# Recognition of a Cyclin Domain by a Helical Minibinder

A phenylalanine on one of the target's helices marked the site, its ring set among hydrophobic side chains and close to a stretch rich in lysine and arginine. The target was a cyclin N-terminal domain-containing protein, and its partner was a 68-residue minibinder with two helices joined by an acidic loop.

Target sequence: MNETFKEKFPHIKLTLSKIRSSQCTCLISLLSLKREMRKLAQEECGFEEPTVAMAFVYFEKLALKGKLNKQNRKLCAGACVLLAAKIGSDLRKHEVKHLIDKLEEKFRLNRRELIAFEFPVLVALEFALHLPEHEVMPHYRRLIQNS

Starting binder: MSKKRIIKRIKSAIKIVLMILDDIETIFGDDDDDDDDEDEEDKDFLKEPINKALKPFRKLLKEVEEDQ

Predicted starting complex, target first:
Amino acid sequence: MNETFKEKFPHIKLTLSKIRSSQCTCLISLLSLKREMRKLAQEECGFEEPTVAMAFVYFEKLALKGKLNKQNRKLCAGACVLLAAKIGSDLRKHEVKHLIDKLEEKFRLNRRELIAFEFPVLVALEFALHLPEHEVMPHYRRLIQNS
Amino acid sequence: MSKKRIIKRIKSAIKIVLMILDDIETIFGDDDDDDDDEDEEDKDFLKEPINKALKPFRKLLKEVEEDQ
């Protein structure tokens, strides 16, 4: 039993939220965090709109699966950006570290907790990070329209 | 589903998992931390479920490729 590890990473397990009656409200309440995800990924790190759109789809899937709560949503958002960047931008090691630095700075995340969250998020997304075009395109169109 | 598409999906899953393992090594091993034993315990805890997920993916990939 890893009692000490649980004390260090209290948010490593994703927990269910109350999602049945508030799924639309949950997504609306996350709009400000999605805006910050875009600012960080696109304006701070230079990722292209398709990568940002993928991060949004991952994040919304987590919300709809009931995996987000007030305590973990920034960590989940950061993990979604990291995973999307890896899939969409073919990052080198120094670029990954730069992204982690920016997530730590702008989202006020602990980098060890952030990295601890990547695999649980991947599992929650069922390893389906290469999204079909029809899931990404609506988010991509909104990003281009608002640019 | 075609054999080529199945192989591509398995290889993609393995690649993603390996990138996450690299992040763990980078963050827990690349820092100038004084406490190597604590980092090793944390790395082991994080890596265990990941390595468990890799084994079936690698086994399945080999089986599909050997049927060629």

All structures and effects described here came from computation, and none from experiment. Each variant was built on the best design so far, called the template, and compared with it.

## 1. Positions 20 and 28

The binder was changed from I to G at position 20 and F to L at position 28. In the first helix, I20 had lain against target L83, E118, F119 and L122, while F28 in the loop touched target F9 and R112. Versus the template, this variant was predicted to be a far weaker binder. No reliable binding geometry emerged. Glycine removes a side chain and destabilizes helices, a plausible cause, although the loop substitution may have contributed.

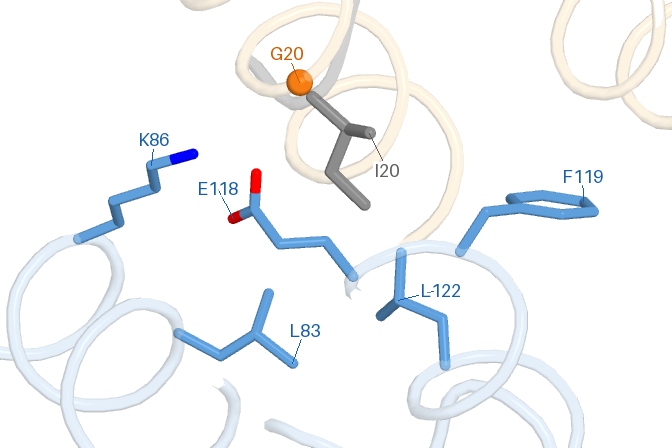
I to G at binder position 20, with the old side chain gray, the new residue orange, and target L83, K86, E118, F119 and L122 blue. Only one of the repeated predictions is pictured each time, with dashes for its possible hydrogen bonds; the discussion ignores those that don't recur across predictions.

## 2. Positions 28 and 50

F to W at position 28 altered the ring touching target F9 and R112, and I to L at position 50 altered a second-helix contact with target F119. In this variant, the modelled interaction was strengthened, and it became the template. The binder shifted: W28 lay against target R112 and I115, with a backbone hydrogen bond to R112, and L50 still met F119. The broader indole may have suited the long arginine side chain, but neither substitution was tested alone.

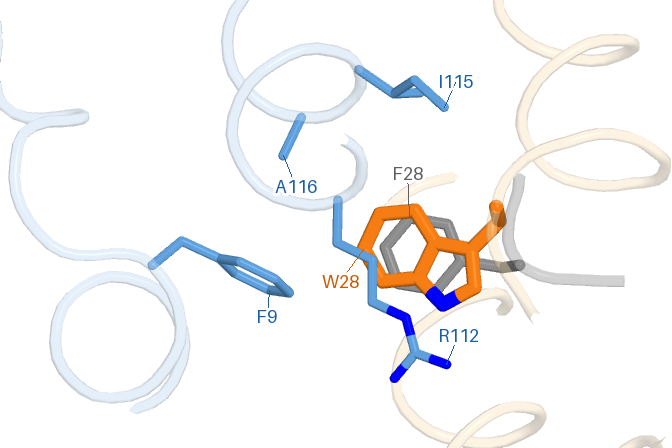
F to W at binder position 28, with target F9, R112, I115 and A116.

## 3. Positions 12 and 19

Binding was evaluated for S to Y at position 12 with M to Q at position 19. The serine had hydrogen-bonded to target H130, and the methionine had rested on target K86. The pair made little difference to predicted binding, and the template stood. Y12 lay against target I87 and H130, while Q19 stayed on K86. New packing may have offset the lost hydrogen bond.

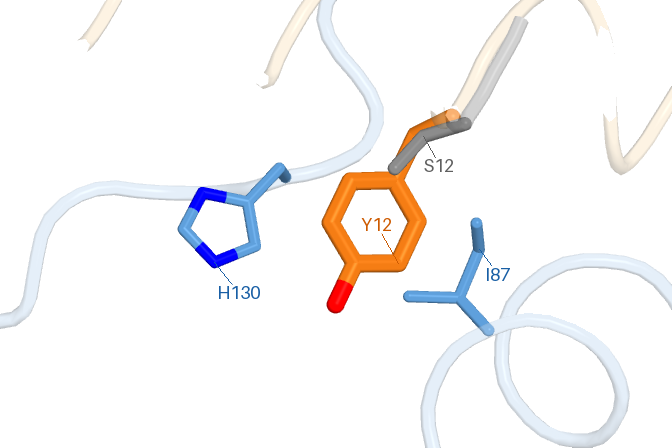
S to Y at binder position 12, with target I87 and H130.

## 4. Positions 23 and 50

D to S at position 23 accompanied L to A at position 50. The aspartate had formed a salt bridge with target K86, touching I115 and lying near the like-charged E118; the leucine had contacted target F119. Predicted binding moved sharply downward, and the variant was dropped. In a shifted complex, S23 hydrogen-bonded to target K86 and A50 still reached F119. Losing the charge pair, the hydrophobic bulk or both could explain the decline.

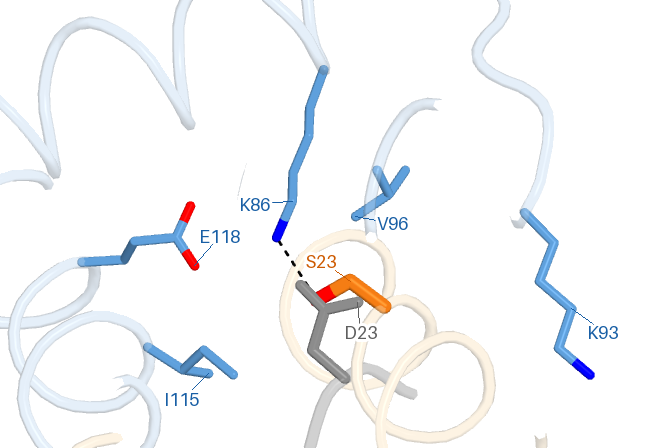
D to S at binder position 23, with target K86, K93, V96, I115 and E118.

## 5. Positions 50 and 57

L to Q at position 50 and F to S at position 57 replaced residues resting on target F119 and F127, respectively. In their presence, computed binding appeared greatly diminished, and the template was retained. The binder could not be placed with confidence. Polar side chains probably made poor partners for these rings, since burying them sacrifices hydrogen bonds to water.

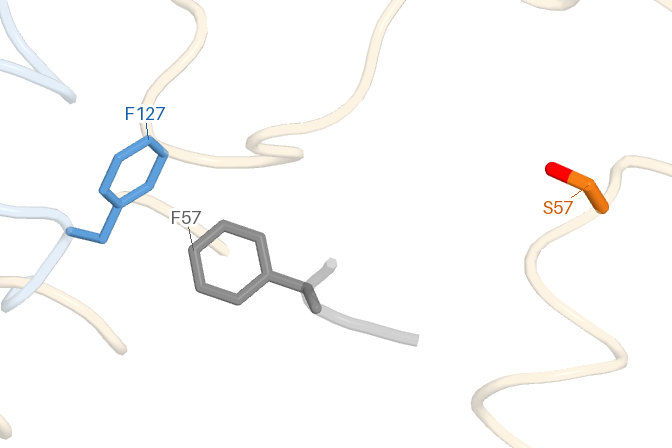
F to S at binder position 57, with target F127, the variant superimposed on the template's pose.

## 6. Positions 19 and 20

M to Q at position 19 and I to W at position 20 changed the neighbours of target K86 and E118, respectively. Against the template, this variant was expected to bind far more weakly and was set aside. No dependable complex emerged. Because Q19 had been tolerated in variant 3, the likelier cause was an indole too large for position 20.

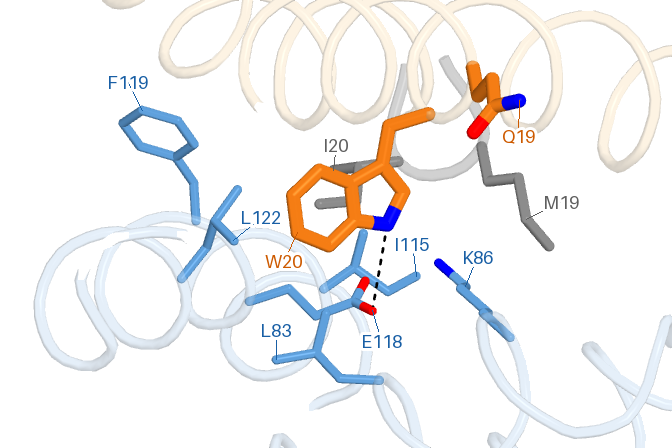
I to W at binder position 20 and M to Q at position 19, with target L83, K86, I115, E118, F119 and L122.

## 7. Positions 45 and 57

F to L at position 45 replaced a ring with no persistent target contact in the template, and F to V at position 57 replaced one touching target F127. The modelled interaction was essentially preserved, and the template stayed. Neither new residue engaged the target consistently. The ring at position 57 thus seemed dispensable, pointing to glutamine at 50 or the polarity of serine at 57 as the trouble in variant 5.

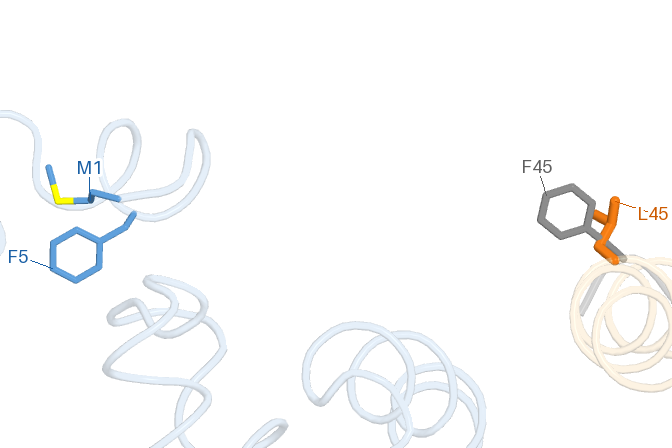
F to L at binder position 45, with target M1 and F5.

## 8. Positions 17 and 48

Binding was evaluated for V to L at position 17, where valine had only grazed target F127, with E to I at position 48, which lacked a lasting contact. The pair helped predicted binding and entered the template. L17 lay against both target F119 and F127, while I48 remained unengaged. Leucine's longer reach was a plausible explanation, although an indirect effect of I48 could not be excluded.

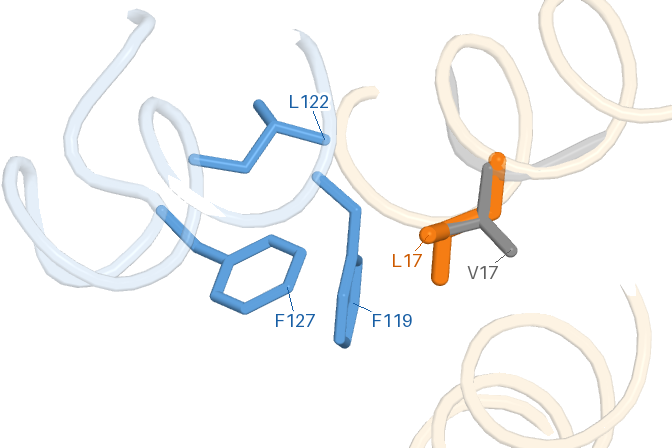
V to L at binder position 17, with target F119, L122 and F127.

## 9. Positions 13 and 17

A to E at position 13 came with L to V at position 17. The alanine had brushed target F127, and the leucine had contacted target F119 and F127. The predicted direction of binding was downward, so neither was kept. E13 scarcely reached target F127, and V17 only skimmed L122 and F127. Shorter reach, a charge beside an aromatic ring, or both may have been responsible.

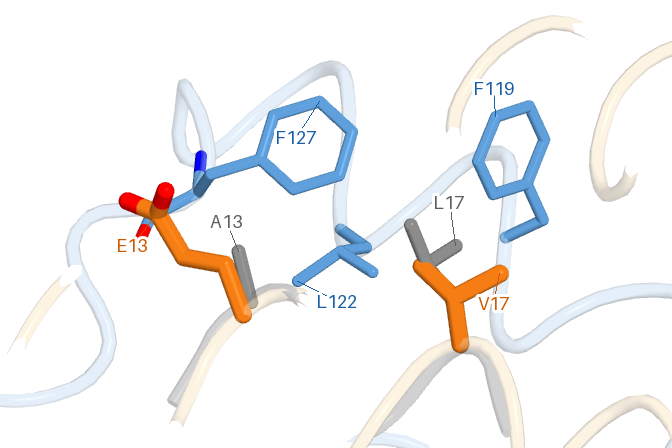
L to V at binder position 17 and A to E at position 13, with target F119, L122 and F127.

## 10. Positions 20 and 23

I to H at position 20 changed the residue against target E118, and D to S at position 23 changed the salt-bridge partner of target K86. With both present, computed binding appeared much diminished, and the template stood. No credible placement was found. Serine at 23 was shared with variant 4, which cast suspicion on the missing carboxylate.

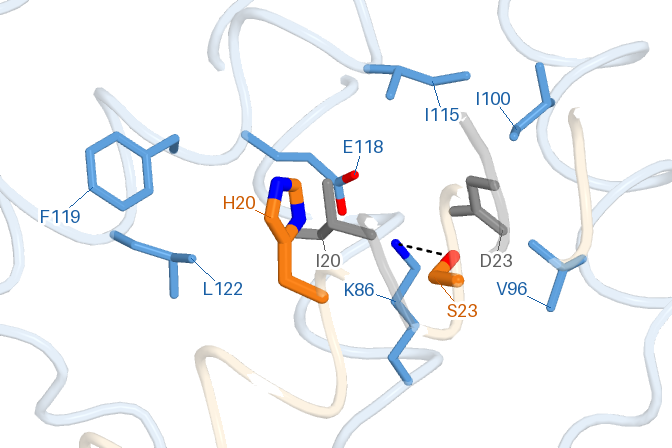
I to H at binder position 20 and D to S at position 23, with target K86, V96, I100, I115, E118, F119 and L122.

## 11. Positions 12 and 13

S to T at position 12 and A to V at position 13 enlarged residues in marginal contact with target I87 and F127, respectively. Versus the template, this variant was predicted to be the stronger binder, and it took the template's place. T12 fitted against target I87 and H130, hydrogen-bonding to the latter. V13 settled on target F127, which binder L17 relinquished. The added methyl groups probably filled small gaps, though their separate contributions were unresolved.

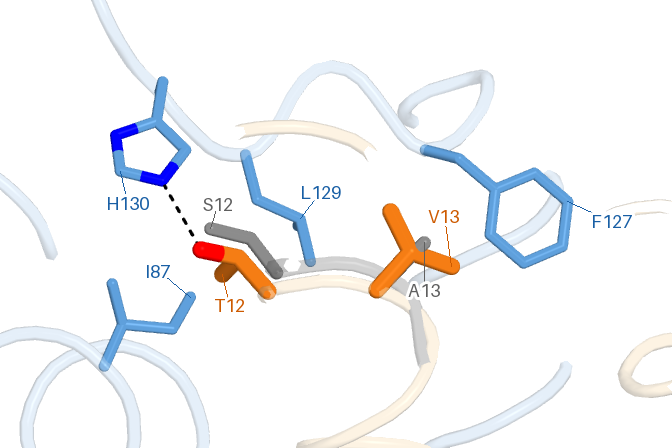
S to T at binder position 12 and A to V at position 13, with target I87, F127, L129 and H130.

## 12. Positions 9 and 23

R to Y at position 9 replaced a contact with target H130, and D to F at position 23 replaced the acid paired with target K86. The modelled interaction was severely weakened, and the variant was discarded. Its position on the target was uncertain. A phenyl ring cannot form a salt bridge and may have crowded the site, although the tyrosine could also have mattered.

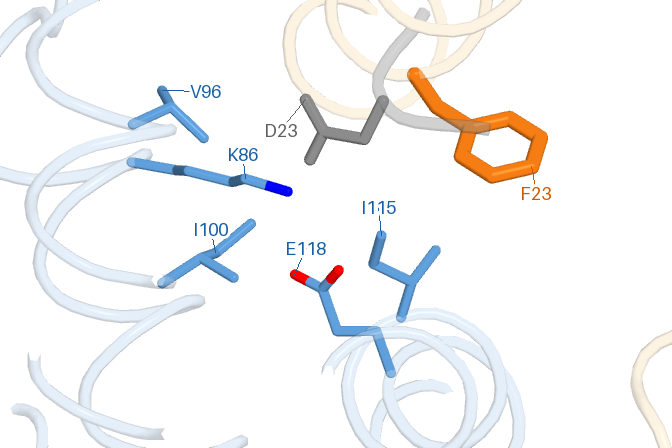
D to F at binder position 23, with target K86, V96, I100, I115 and E118, the variant superimposed on the template's pose.

## 13. Positions 26 and 65

Binding was evaluated for T to M at position 26, which had touched target K93, with E to K at position 65, which had no regular target partner. The pair neither helped nor hurt predicted binding appreciably and was not adopted. M26 leaned on target K97, K65 stayed free, and binder D22 lost its salt bridge with target K93. Gains and losses may have cancelled.

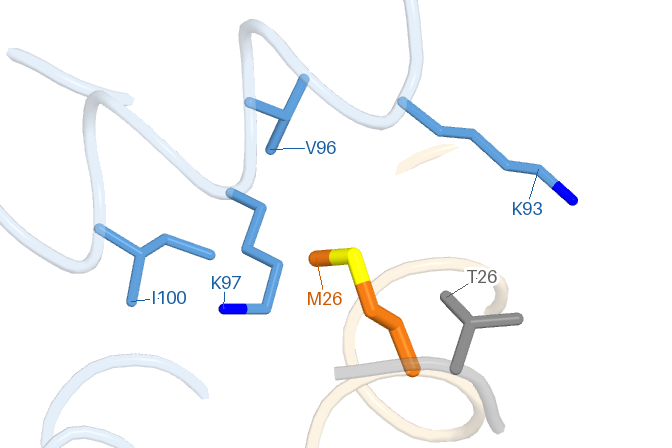
T to M at binder position 26, with target K93, V96, K97 and I100.

## 14. Positions 20 and 30

I to H at position 20, beside target E118, was combined with D to E at position 30, the salt-bridge partner of target K97. Predicted binding moved in neither direction, leaving the template in place. H20 hydrogen-bonded to target E118 and the backbone of I115, and E30 bridged target K97 and R111. Binder I27 lost its backbone hydrogen bond to target R111, perhaps offsetting these gains. Tolerance of histidine here further implicated S23 in variant 10.

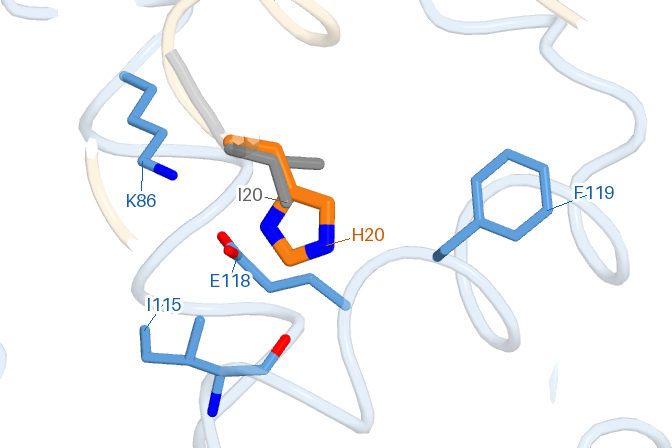
I to H at binder position 20, with target K86, I115, E118 and F119, the template superimposed on the new pose.

## 15. Positions 20 and 27

I to H at position 20, against target E118, was next paired with I to V at position 27. Binder I27 had touched target K97, I100, R111 and I115. In the presence of both, computed binding appeared largely unaffected, and the template remained. H20 repeated its hydrogen bonds and reached target F119, while V27 met target R111, R112 and I115. Histidine's polar contacts may have compensated for the shorter reach at 27.

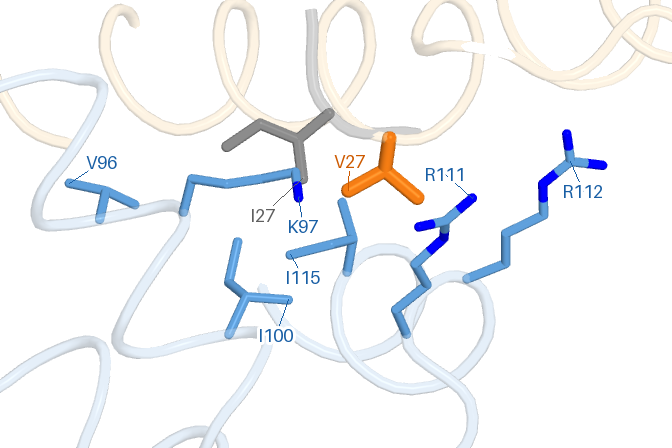
I to V at binder position 27, with target V96, K97, I100, R111, R112 and I115.

## 16. Positions 16 and 49

I to V at position 16 shortened a residue touching target K86, I87 and L122, and P to R at position 49 replaced one on target F119. The variant was predicted to bind about as well as the template, which was kept. V16 retained target I87 and L122, and R49 still lay on F119. The main hydrophobic contacts apparently survived.

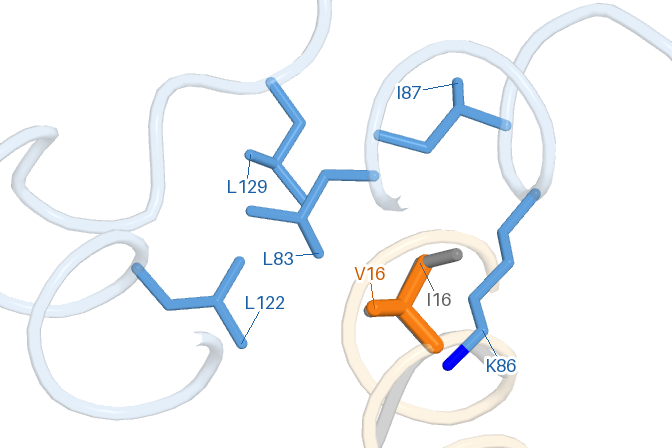
I to V at binder position 16, with target L83, K86, I87, L122 and L129.

## 17. Positions 23 and 31

D to Q at position 23 and D to Q at position 31 neutralized the salt-bridge partners of target K86 and R111. These acids had also lain near target E118 and E104, respectively. The modelled interaction was greatly weakened, and neither substitution was retained. No trustworthy arrangement emerged. Any relief of repulsion was presumably outweighed by the loss of charge pairing.

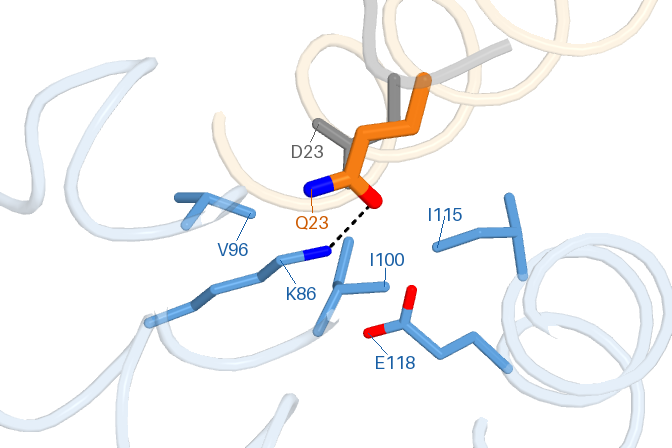
D to Q at binder position 23, with target K86, V96, I100, I115 and E118.

## 18. Positions 20 and 27

Binding was evaluated for I to F at position 20, previously against target E118, with I to L at position 27, previously against target K97, I100, R111 and I115. Predicted binding hardly changed, and the template stood. F20 spread over target L83, E118, F119 and L122, while L27 turned to target K93 and K97. Broader packing at 20 may have balanced the hydrophobic contacts surrendered at 27.

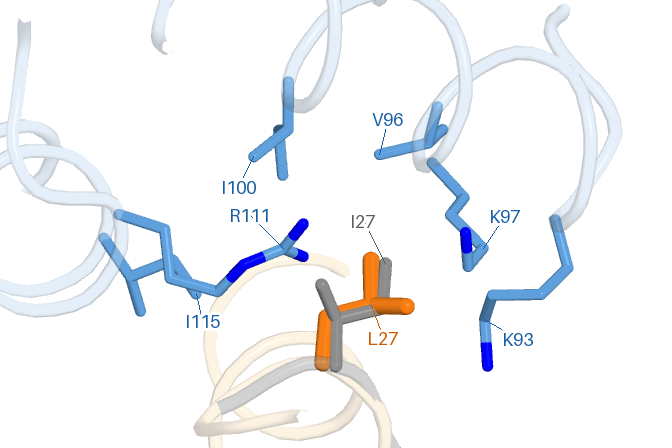
I to L at binder position 27, with target K93, V96, K97, I100, R111 and I115.

## The resulting design

Variant 11 was the best overall, with a confidently modelled interface and far better predicted binding than the starting binder. It carried S to T at position 12, A to V at 13, V to L at 17, F to W at 28, E to I at 48 and I to L at 50.

Final binder: MSKKRIIKRIKTVIKILLMILDDIETIWGDDDDDDDDEDEEDKDFLKIPLNKALKPFRKLLKEVEEDQ

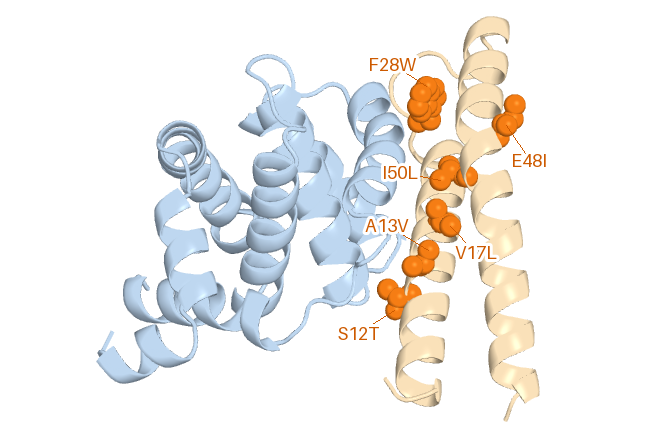
The whole final complex, with the target pale blue, the binder pale orange and the side chains that differ from the start as orange spheres.

## What the target asked of a binder

The predictions favored a first helix fitted closely to target I87, F119, L122, F127 and H130. The preferred combination was threonine at binder position 12, valine at 13 and leucine at 17, with a branched aliphatic residue at 16. They also favored aspartate at 23, opposite target K86. Every variant lacking it fared far worse, although each carried a second substitution. Position 20 accommodated isoleucine, phenylalanine or, with D23 present, histidine, and position 27 accepted isoleucine, valine or leucine.

In the loop, the favored design placed tryptophan at 28 against target R112 and I115, and acids at 30 and 31 opposite target K97 and R111. In the second helix it placed leucine at 50 on target F119, while the rings at binder positions 45 and 57 could give way to aliphatic side chains.

Within the limits of paired substitutions, the predictions argued against removing the charge at 23, placing glycine or tryptophan at 20, and presenting undersized or polar side chains to target F119 and F127 from positions 13, 17 and 50.